The target was a DUF1798 family protein from Bacillaceae. Its binding site was a largely helical surface with a tyrosine-bearing loop alongside, and the binder was an antibody Fv.

Target sequence: MENYEKLIKLTNMLKTFNNKCIGILEQRKELTHVEVDFYREVYPFANEVNKILDMWKTNAFQWINEQNPKYIYPLQIESTIENLQTLSVQVFYNEGKGKRLLNLHQSVDYLLNAMISELKEK

Starting design: VH: EVQLVESGGGLVQPGGSLRLSCAASGFTFDDYFMSWVRQAPGKGLEWVSLITQGGSYTYYADSVKGRFTISRDNSKNTLYLQMNSLRAEDTAVYYCARIAPPGLSFPMDVWGQGTLVTVSS VL: DIQMTQSPSSLSASVGDRVTITCQASQDIHTFLNWYQQKPGKAPKLLIYDASKLQTGVPSRFSGSGSGTDFTFTISSLQPEDIATYYCQQLVDRSATFGQGTKVEIK

Predicted complex (target, then binder):
Amino acid sequence: MENYEKLIKLTNMLKTFNNKCIGILEQRKELTHVEVDFYREVYPFANEVNKILDMWKTNAFQWINEQNPKYIYPLQIESTIENLQTLSVQVFYNEGKGKRLLNLHQSVDYLLNAMISELKEK
Amino acid sequence: EVQLVESGGGLVQPGGSLRLSCAASGFTFDDYFMSWVRQAPGKGLEWVSLITQGGSYTYYADSVKGRFTISRDNSKNTLYLQMNSLRAEDTAVYYCARIAPPGLSFPMDVWGQGTLVTVSS
Amino acid sequence: DIQMTQSPSSLSASVGDRVTITCQASQDIHTFLNWYQQKPGKAPKLLIYDASKLQTGVPSRFSGSGSGTDFTFTISSLQPEDIATYYCQQLVDRSATFGQGTKVEIK
Repeated sequence: MENYEKLIKLTNMLKTFNNKCIGILEQRKELTHVEVDFYREVYPFANEVNKILDMWKTNAFQWINEQNPKYIYPLQIESTIENLQTLSVQVFYNEGKGKRLLNLHQSVDYLLNAMISELKEK
Repeated sequence: EVQLVESGGGLVQPGGSLRLSCAASGFTFDDYFMSWVRQAPGKGLEWVSLITQGGSYTYYADSVKGRFTISRDNSKNTLYLQMNSLRAEDTAVYYCARIAPPGLSFPMDVWGQGTLVTVSS
Repeated sequence: DIQMTQSPSSLSASVGDRVTITCQASQDIHTFLNWYQQKPGKAPKLLIYDASKLQTGVPSRFSGSGSGTDFTFTISSLQPEDIATYYCQQLVDRSATFGQGTKVEIK
């Protein structure tokens, strides 16, 4: 039995970050007149998300190569990385972009949930 | 209005080069994968290349690998296709297409009008 | 590469007929298949994505079904404006392929 506990943990951490992105989006709707502090707010959050994404990418591709999961493909992983990178910055600057950013969030959430389901199946 | 407009097509000799451009407007270009699809006269659709939203990942059909390079400049809302070592079989109308971000089927939901590339002596 | 095989390559039908086009993938692609319409002299237009989901603004007479390797596209009641070539397409593992196309004509 292959042990993918690290990948499961990293995937769940990304789910938490994806949900935090929506929380930031909602908060920023009420703060549209308040200037965003890039170095105190955006950069630390985006940097933390990117650190987890880097580890997740390596572990996810290793899992795909070793186990060939039925409906998880490399392009989905690559799309999710770029989508979450976009979200981790753009949610702070929500100038009428709420529906667009919600769509990106849903795409990320869909893939991450699909991965958890595949990782729990044998 | 969401629009994609291709340009840069024309007549070129075998072994020559062309650079195609696709100008995007009416949507946030940075959020979408982009693709090139070609259609030889009287033939079906053939996928050529795609590029992810930030440009970190690029992919090519085997028939064009090593000869064509897809790129994008998100600050200019423009997609590019650099075509080198052109062959007669590259003669086609070249479309740029936007790939929608929701879902996992990656549909091409917006297409340009196409630009004709003719490779002939 | 995943090959996509459409059937038939052409068909003729009367206005009001039910038209069915099939697409077979060379390997299991789940529901990750799209259908396009291309009218003569025009760019392709997305009709159906994710095997069965109707794109916004597309008439309800168009539908899709299937999963795995076998997919079906249906026009429930053919109209004169549906004269076109129809393509299935997948984009699963970093490369896309289109079916060869099905030309639909009115008798």

Every structure and outcome below was computed, so each is a plausible prediction that no experiment has checked. Binder residues carry H: or L: for the heavy or light chain, and target residues have no prefix. Numbering runs sequentially along each chain and follows no antibody scheme.

In the starting design, CDR-H2 gathered hydrogen bonds around the target's Glu82, while CDR-H1 met Arg100. CDR-H3 rested against residues including Leu75, Gln76 and Tyr110. The light chain covered the loop residues Lys70, Tyr71 and Tyr73 and reached Glu78. Each trial made one or more swaps in the working design, meaning the best design up to that point, and was compared with it.

## Trial 1: L:I29T

The binder with L:I29T was predicted to be a weaker hit than the starting design. L:Ile29, in CDR-L1, had only grazed Tyr73, yet the threonine variant could not be placed confidently on the target. So slight a contact hardly explains the loss. The isoleucine may have supported the shape of its own loop, which a smaller, more polar side chain would do less well. The swap was dropped.

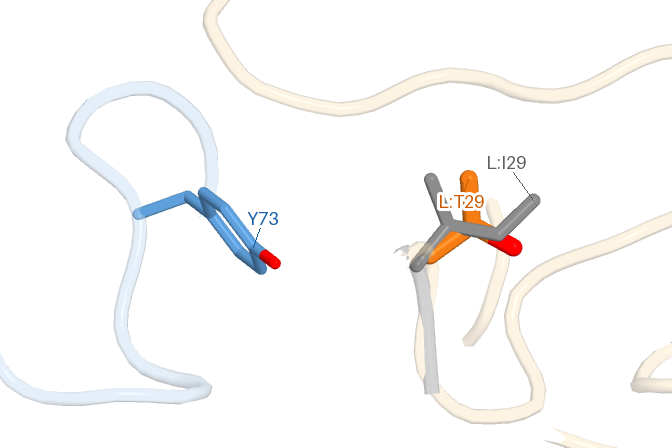
L:I29T near Tyr73, with the variant laid onto the earlier pose, the old side chain in gray, the new one in orange and the target in blue. In every panel, a dashed line is a polar contact in that particular model; a bond that most other predictions lack is treated as absent in the text.

## Trial 2: H:S56N

H:S56N was flagged as a predicted affinity gain. H:Ser56, in CDR-H2, had hydrogen-bonded to Glu82 through both backbone and side chain, and asparagine did the same. Elsewhere, the salt bridge from L:Asp28 to Lys70 disappeared. The amide may have met the carboxylate at a better distance or angle, though the contacts alone do not account for the gain. The swap entered the working design.

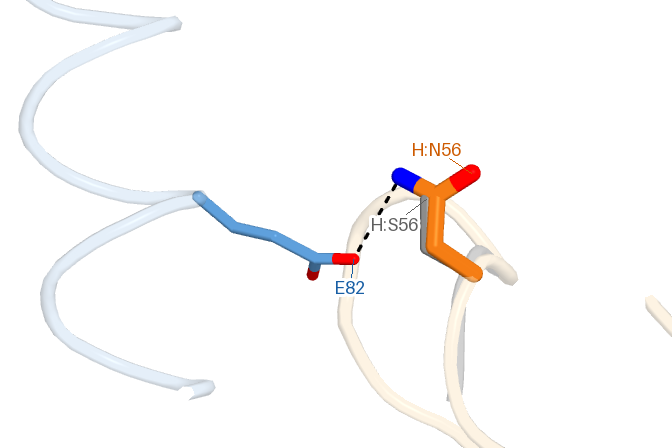
H:S56N beside the target's Glu82.

## Trial 3: H:L104Y, L:L91M and L:R94K

Together, H:L104Y, L:L91M and L:R94K rendered the binder far less potent in modelled binding. H:Leu104 in CDR-H3 had lain against Gln76 and Tyr110. In CDR-L3, L:Leu91 had touched Leu75, while L:Arg94 had rested on Pro74 and formed a salt bridge with Glu78. No reliable pose emerged afterward. Tyrosine might have crowded the helical surface, or lysine might have missed the geometry of arginine despite keeping its charge, but no swap could be singled out. All three were discarded.

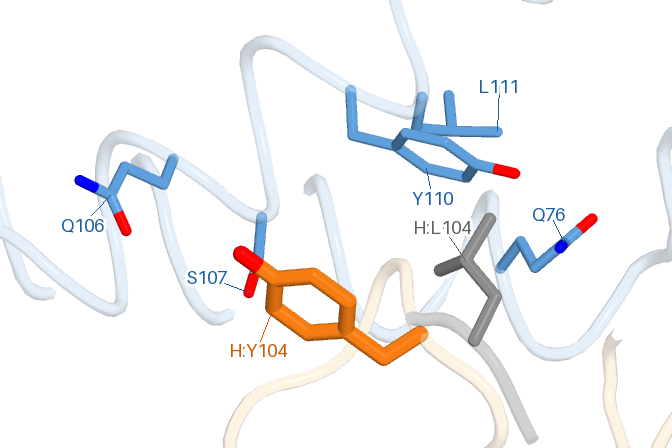
H:L104Y among the target's Gln76, Gln106, Ser107, Tyr110 and Leu111.

## Trial 4: H:Y57N

With H:Y57N, the binder was computed to be a far weaker hit than the working design. H:Tyr57 in CDR-H2 had hydrogen-bonded to the target's Lys57 and lain against Lys57, Glu78 and Glu82. With asparagine, the binding pose became uncertain. An aromatic ring can cover the carbon stems of charged side chains while its hydroxyl reaches a polar tip, and a short amide probably could not do both. The tyrosine stayed.

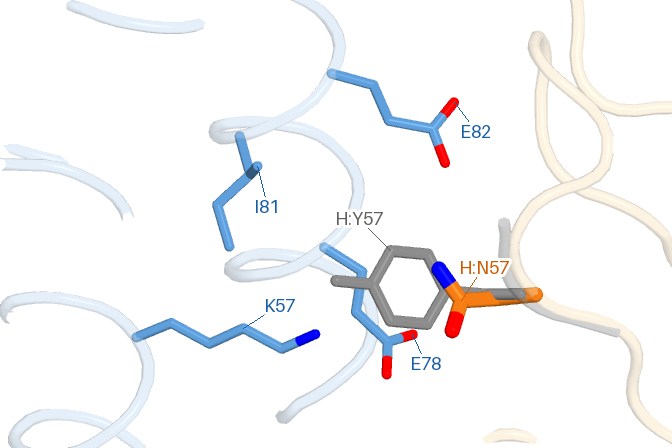
H:Y57N with the target's Lys57, Glu78, Ile81 and Glu82.

## Trial 5: L:R94Y

The flag on L:R94Y was a large predicted affinity loss. L:Arg94 had combined contact with Pro74 and a salt bridge to Glu78, and the tyrosine variant found no dependable placement. A ring could in principle sit against proline, but it brings no positive charge, so losing the pairing with Glu78 was a likely cause. Whether charge alone would suffice remained open, since lysine had been tried only alongside other swaps. Arginine was retained.

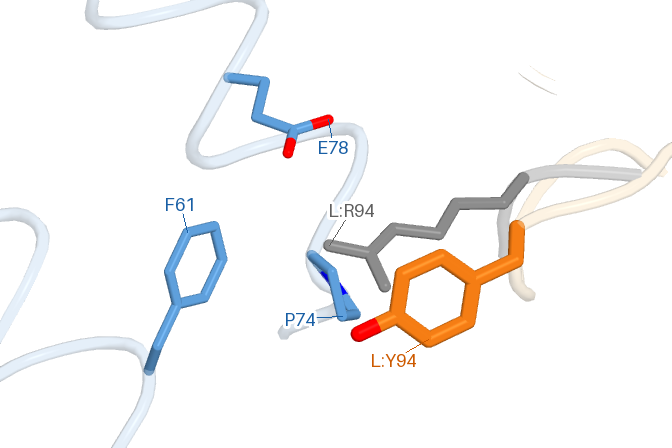
L:R94Y near the target's Phe61, Pro74 and Glu78.

## Trial 6: H:D30S

H:D30S left the binder's predicted potency about where it had been. Neither aspartate nor serine at this CDR-H1 position kept a lasting contact with the target. Although Arg100 lay nearby, its salt bridge in the starting design came from H:Asp31, which may be why the neighboring charge was dispensable. The working design did not change.

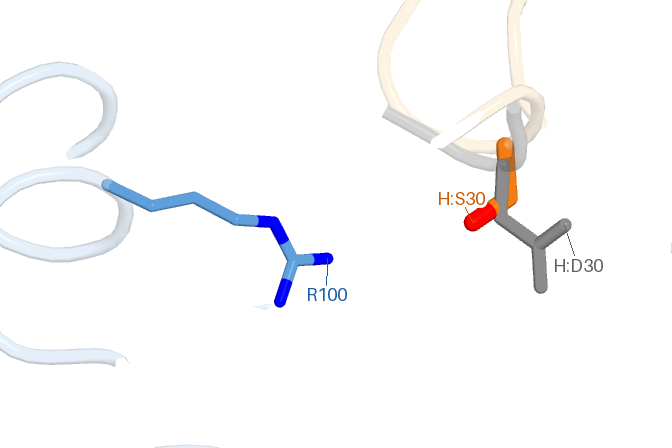
H:D30S with the target's Arg100.

## Trial 7: H:T58A

The binder with H:T58A was modelled as a hit comparable to the working design. This CDR-H2 position lay between two contacting tyrosines but did not itself engage the target with either side chain. Elsewhere, L:Asp28 regained its salt bridge to Lys70 and L:Asp93 settled against Tyr73, without evident benefit. The variant was not taken forward.

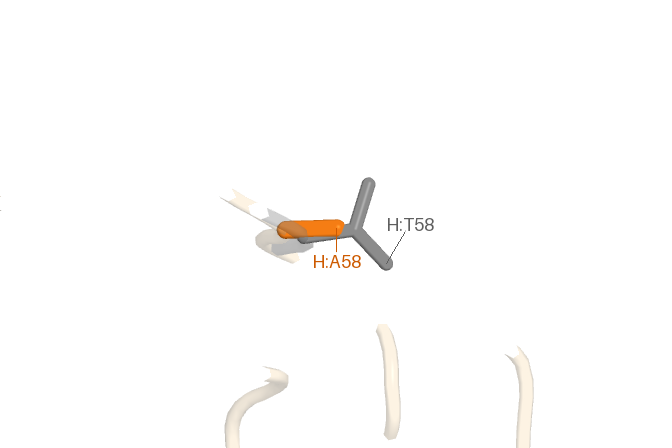
H:T58A, with no target residue close enough to be drawn.

## Trial 8: L:H30L

L:H30L drew a flag for a large loss of computed affinity. L:His30 in CDR-L1 had leaned on Tyr71, and the leucine variant had no trustworthy pose. Histidine offers a flat, polar ring to a tyrosine, whereas leucine is branched and nonpolar. This suggested that the target's loop needed shape or polarity that hydrophobic bulk could not supply. The swap was set aside.

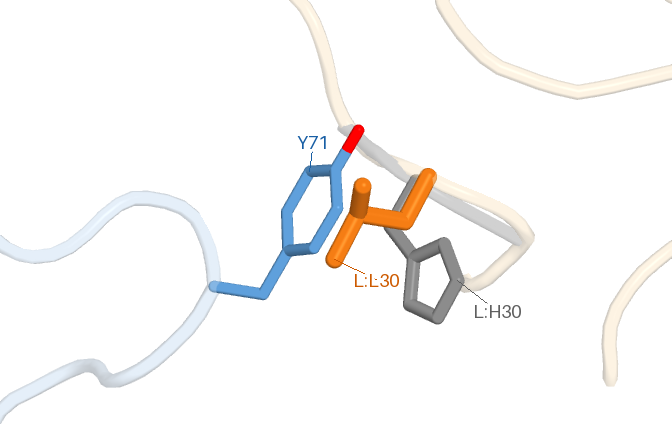
L:H30L beside Tyr71, with the variant laid onto the earlier design's pose.

## Trial 9: L:F32I

L:F32I made the binder far less potent in predicted binding. L:Phe32, also in CDR-L1, had sat against Tyr73, and with isoleucine the complex could not be modelled with confidence. The shorter, branched side chain probably failed to replace the broad face of the ring, echoing the result at L:His30. Phenylalanine was kept.

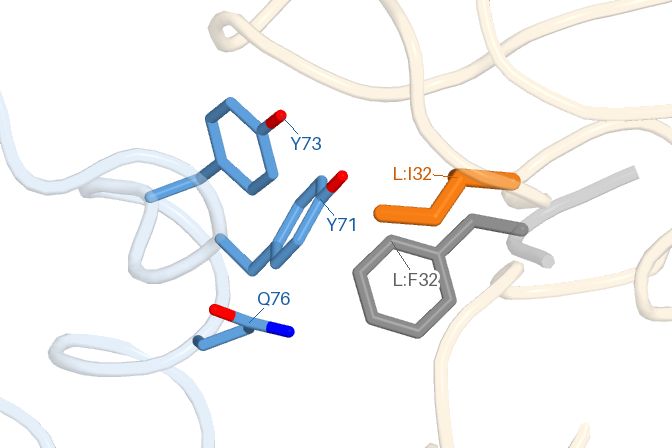
L:F32I with the target's Tyr71, Tyr73 and Gln76.

## Trial 10: H:P107Y

The binder carrying H:P107Y was predicted to be a stronger hit than the working design. Neither residue at this CDR-H3 position made sustained contact with the target, but other contacts shifted. H:Leu104 gained a backbone hydrogen bond to Gln76 and contact with Leu111, and H:Gln53 gained a hydrogen bond to the backbone of Ser79. Meanwhile, L:Leu91 lost touch with Leu75. Replacing the constrained proline may have let CDR-H3 settle more favorably. The swap was carried forward.

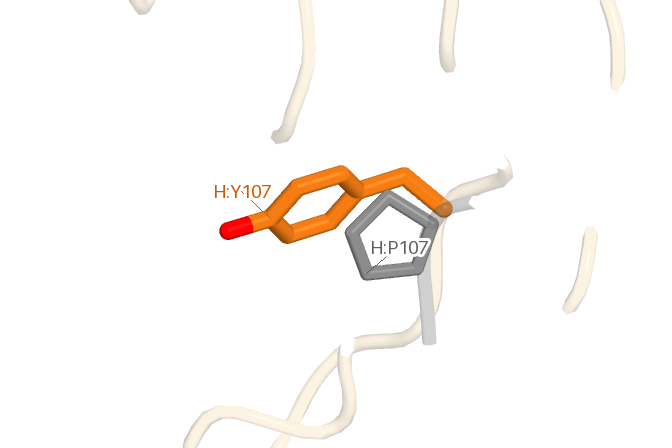
H:P107Y, with no target residue near enough to appear.

## Trial 11: H:Y57P, H:L104A and L:V92L

The combination of H:Y57P, H:L104A and L:V92L was flagged for a large expected drop in affinity. H:Tyr57 had engaged Lys57, Glu78 and Glu82, H:Leu104 had met Gln76 and Leu111, and L:Val92 in CDR-L3 had touched Tyr73. The variant gave no convincing pose. Losing the tyrosine was a plausible contributor, given trial 4, and alanine offered less surface to Leu111, but the effects could not be separated. None of these swaps was kept.

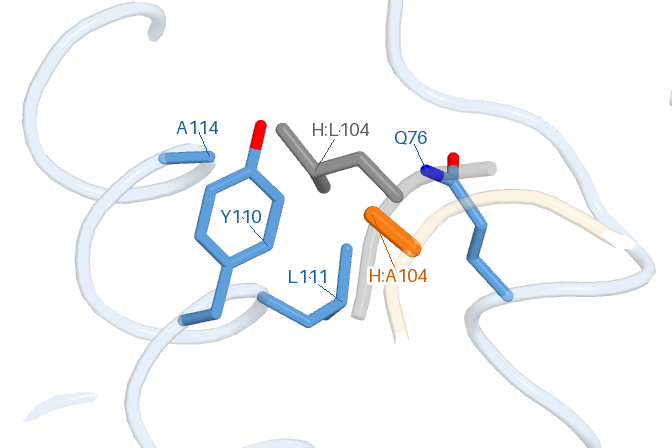
H:L104A with the target's Gln76, Tyr110, Leu111 and Ala114.

## Trial 12: H:G54R

H:G54R rendered the binder more potent in computed binding. H:Gly54 in CDR-H2 had offered only a backbone hydrogen bond to Glu82. Arginine preserved it, lay along Glu82 and Gln85, and hydrogen-bonded to Thr86. Next door, H:Gln53 gained a hydrogen bond to Ser79 and gave up its packing against Glu82. The long side chain probably helped by reaching further along the helix, with a charge suited to the acidic surroundings. It joined the working design.

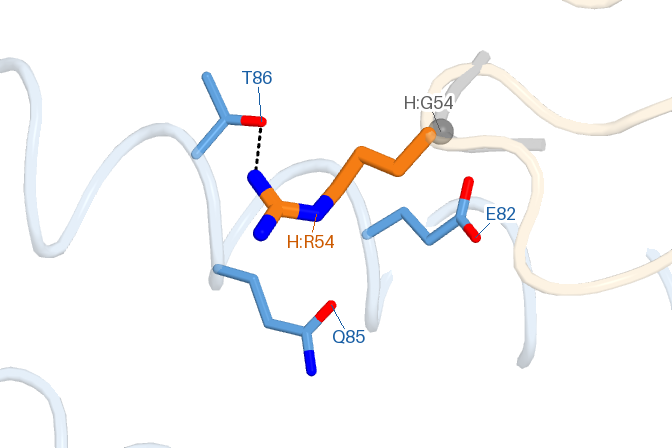
H:G54R alongside the target's Glu82, Gln85 and Thr86.

## Trial 13: H:T28F

With H:T28F, the binder was predicted to be much the same hit as the working design. Threonine and phenylalanine at this CDR-H1 position both rested against Arg100. The larger ring found no additional partner, which may explain why it added nothing evident. Threonine remained.

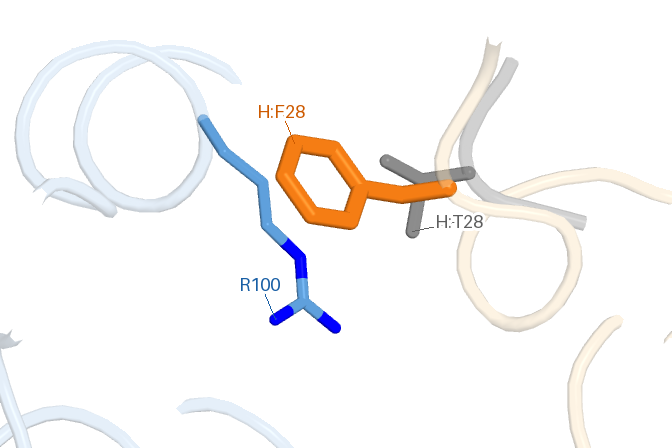
H:T28F beside the target's Arg100.

## Trial 14: H:F33W, H:P101E and L:D28T

The flag on H:F33W, H:P101E and L:D28T together was a large modelled affinity loss. In CDR-H1, tryptophan kept the contacts of H:Phe33 with Leu75 and Ser79 and added Glu78. In CDR-H3, H:Pro101 had brushed Ser107, whereas glutamate found no stable partner. In CDR-L1, threonine exchanged the salt bridge of L:Asp28 with Lys70 for a backbone hydrogen bond to Tyr73.

Elsewhere, H:Thr52 gained packing against Glu82 and L:Arg94 against Phe61. However, H:Thr28 left Arg100, H:Asp31 left the target's Leu104, and H:Gln53 lost its bond to the Ser79 backbone. The bulkier ring or the altered charges may have shifted the fit, but the cause was not isolated. The set was rejected.

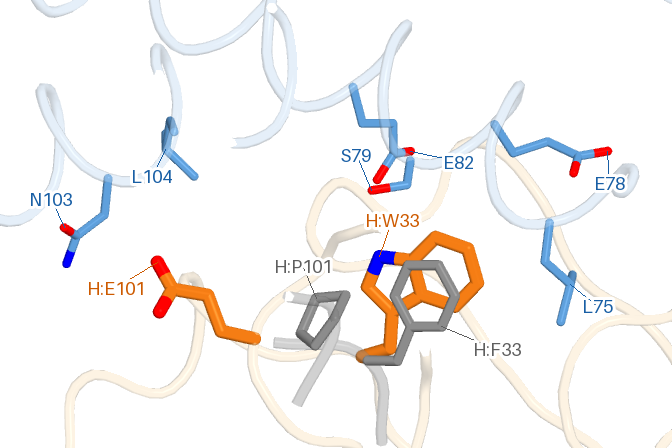
H:F33W and H:P101E with the target's Leu75, Glu78, Ser79, Glu82, Asn103 and Leu104.

## Trial 15: H:D30S, H:F33A and H:T58A

H:D30S, H:F33A and H:T58A jointly made the binder more potent in predicted binding. Positions H:30 and H:58 had no persistent target contact before or after. Alanine at H:33 gave up the ring's contacts with Leu75 and Ser79, and H:Gln53 lost its bond to the Ser79 backbone, so the contacts did not explain the gain. H:D30S and H:T58A had each been about neutral, which hinted that removing the ring relieved crowding. Those trials used an earlier working design, however, and H:F33A was never tried alone. All three swaps were kept.

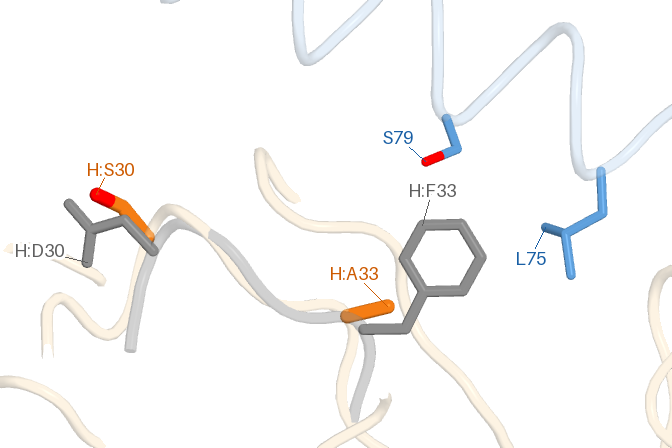
H:F33A and H:D30S with the target's Leu75 and Ser79.

## The resulting design

The best design came from trial 15 and was predicted to bind far better than the start, with a confidently modelled interface. It carried H:D30S, H:F33A, H:G54R, H:S56N, H:T58A and H:P107Y, and its light chain was unchanged.

Final design: VH: EVQLVESGGGLVQPGGSLRLSCAASGFTFSDYAMSWVRQAPGKGLEWVSLITQRGNYAYYADSVKGRFTISRDNSKNTLYLQMNSLRAEDTAVYYCARIAPPGLSFYMDVWGQGTLVTVSS VL: DIQMTQSPSSLSASVGDRVTITCQASQDIHTFLNWYQQKPGKAPKLLIYDASKLQTGVPSRFSGSGSGTDFTFTISSLQPEDIATYYCQQLVDRSATFGQGTKVEIK

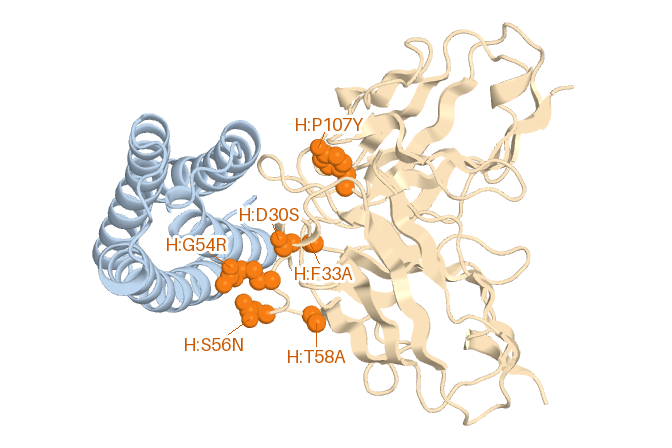
The whole final complex, with the target in pale blue, the binder in pale orange and the side chains that differ from the start as orange spheres.

## What the predictions favored

The predictions favored hydrogen-bond donors around Glu82, supplied by H:Thr52, the backbone of H:Gln53, H:Asn56 and a long, cationic H:Arg54 that also reached Gln85 and Thr86. Around Glu78, they favored tyrosine at H:57 and arginine at L:94, accompanied by H:Tyr59. The target's Tyr71 and Tyr73 were best served by the rings of L:His30 and L:Phe32, with isoleucine kept at L:29.

Hydrophobic contact came from H:Leu104 against Tyr110, Leu111 and Ala114, and from H:Phe106 against Leu75. The acidic H:Asp31 and L:Asp28 paired with Arg100 and Lys70, respectively. None of these four binder positions was tested alone. Away from direct contact, tyrosine was preferred to proline at H:107, and alanine at H:33 was favored as part of a combination.

The predictions argued against shortening H:Tyr57, replacing the CDR-L1 rings with branched aliphatic side chains, or trading the charge of L:Arg94 for a ring. Single swaps at H:28, H:30 and H:58 made little difference, leaving those positions the most apparent room for variation.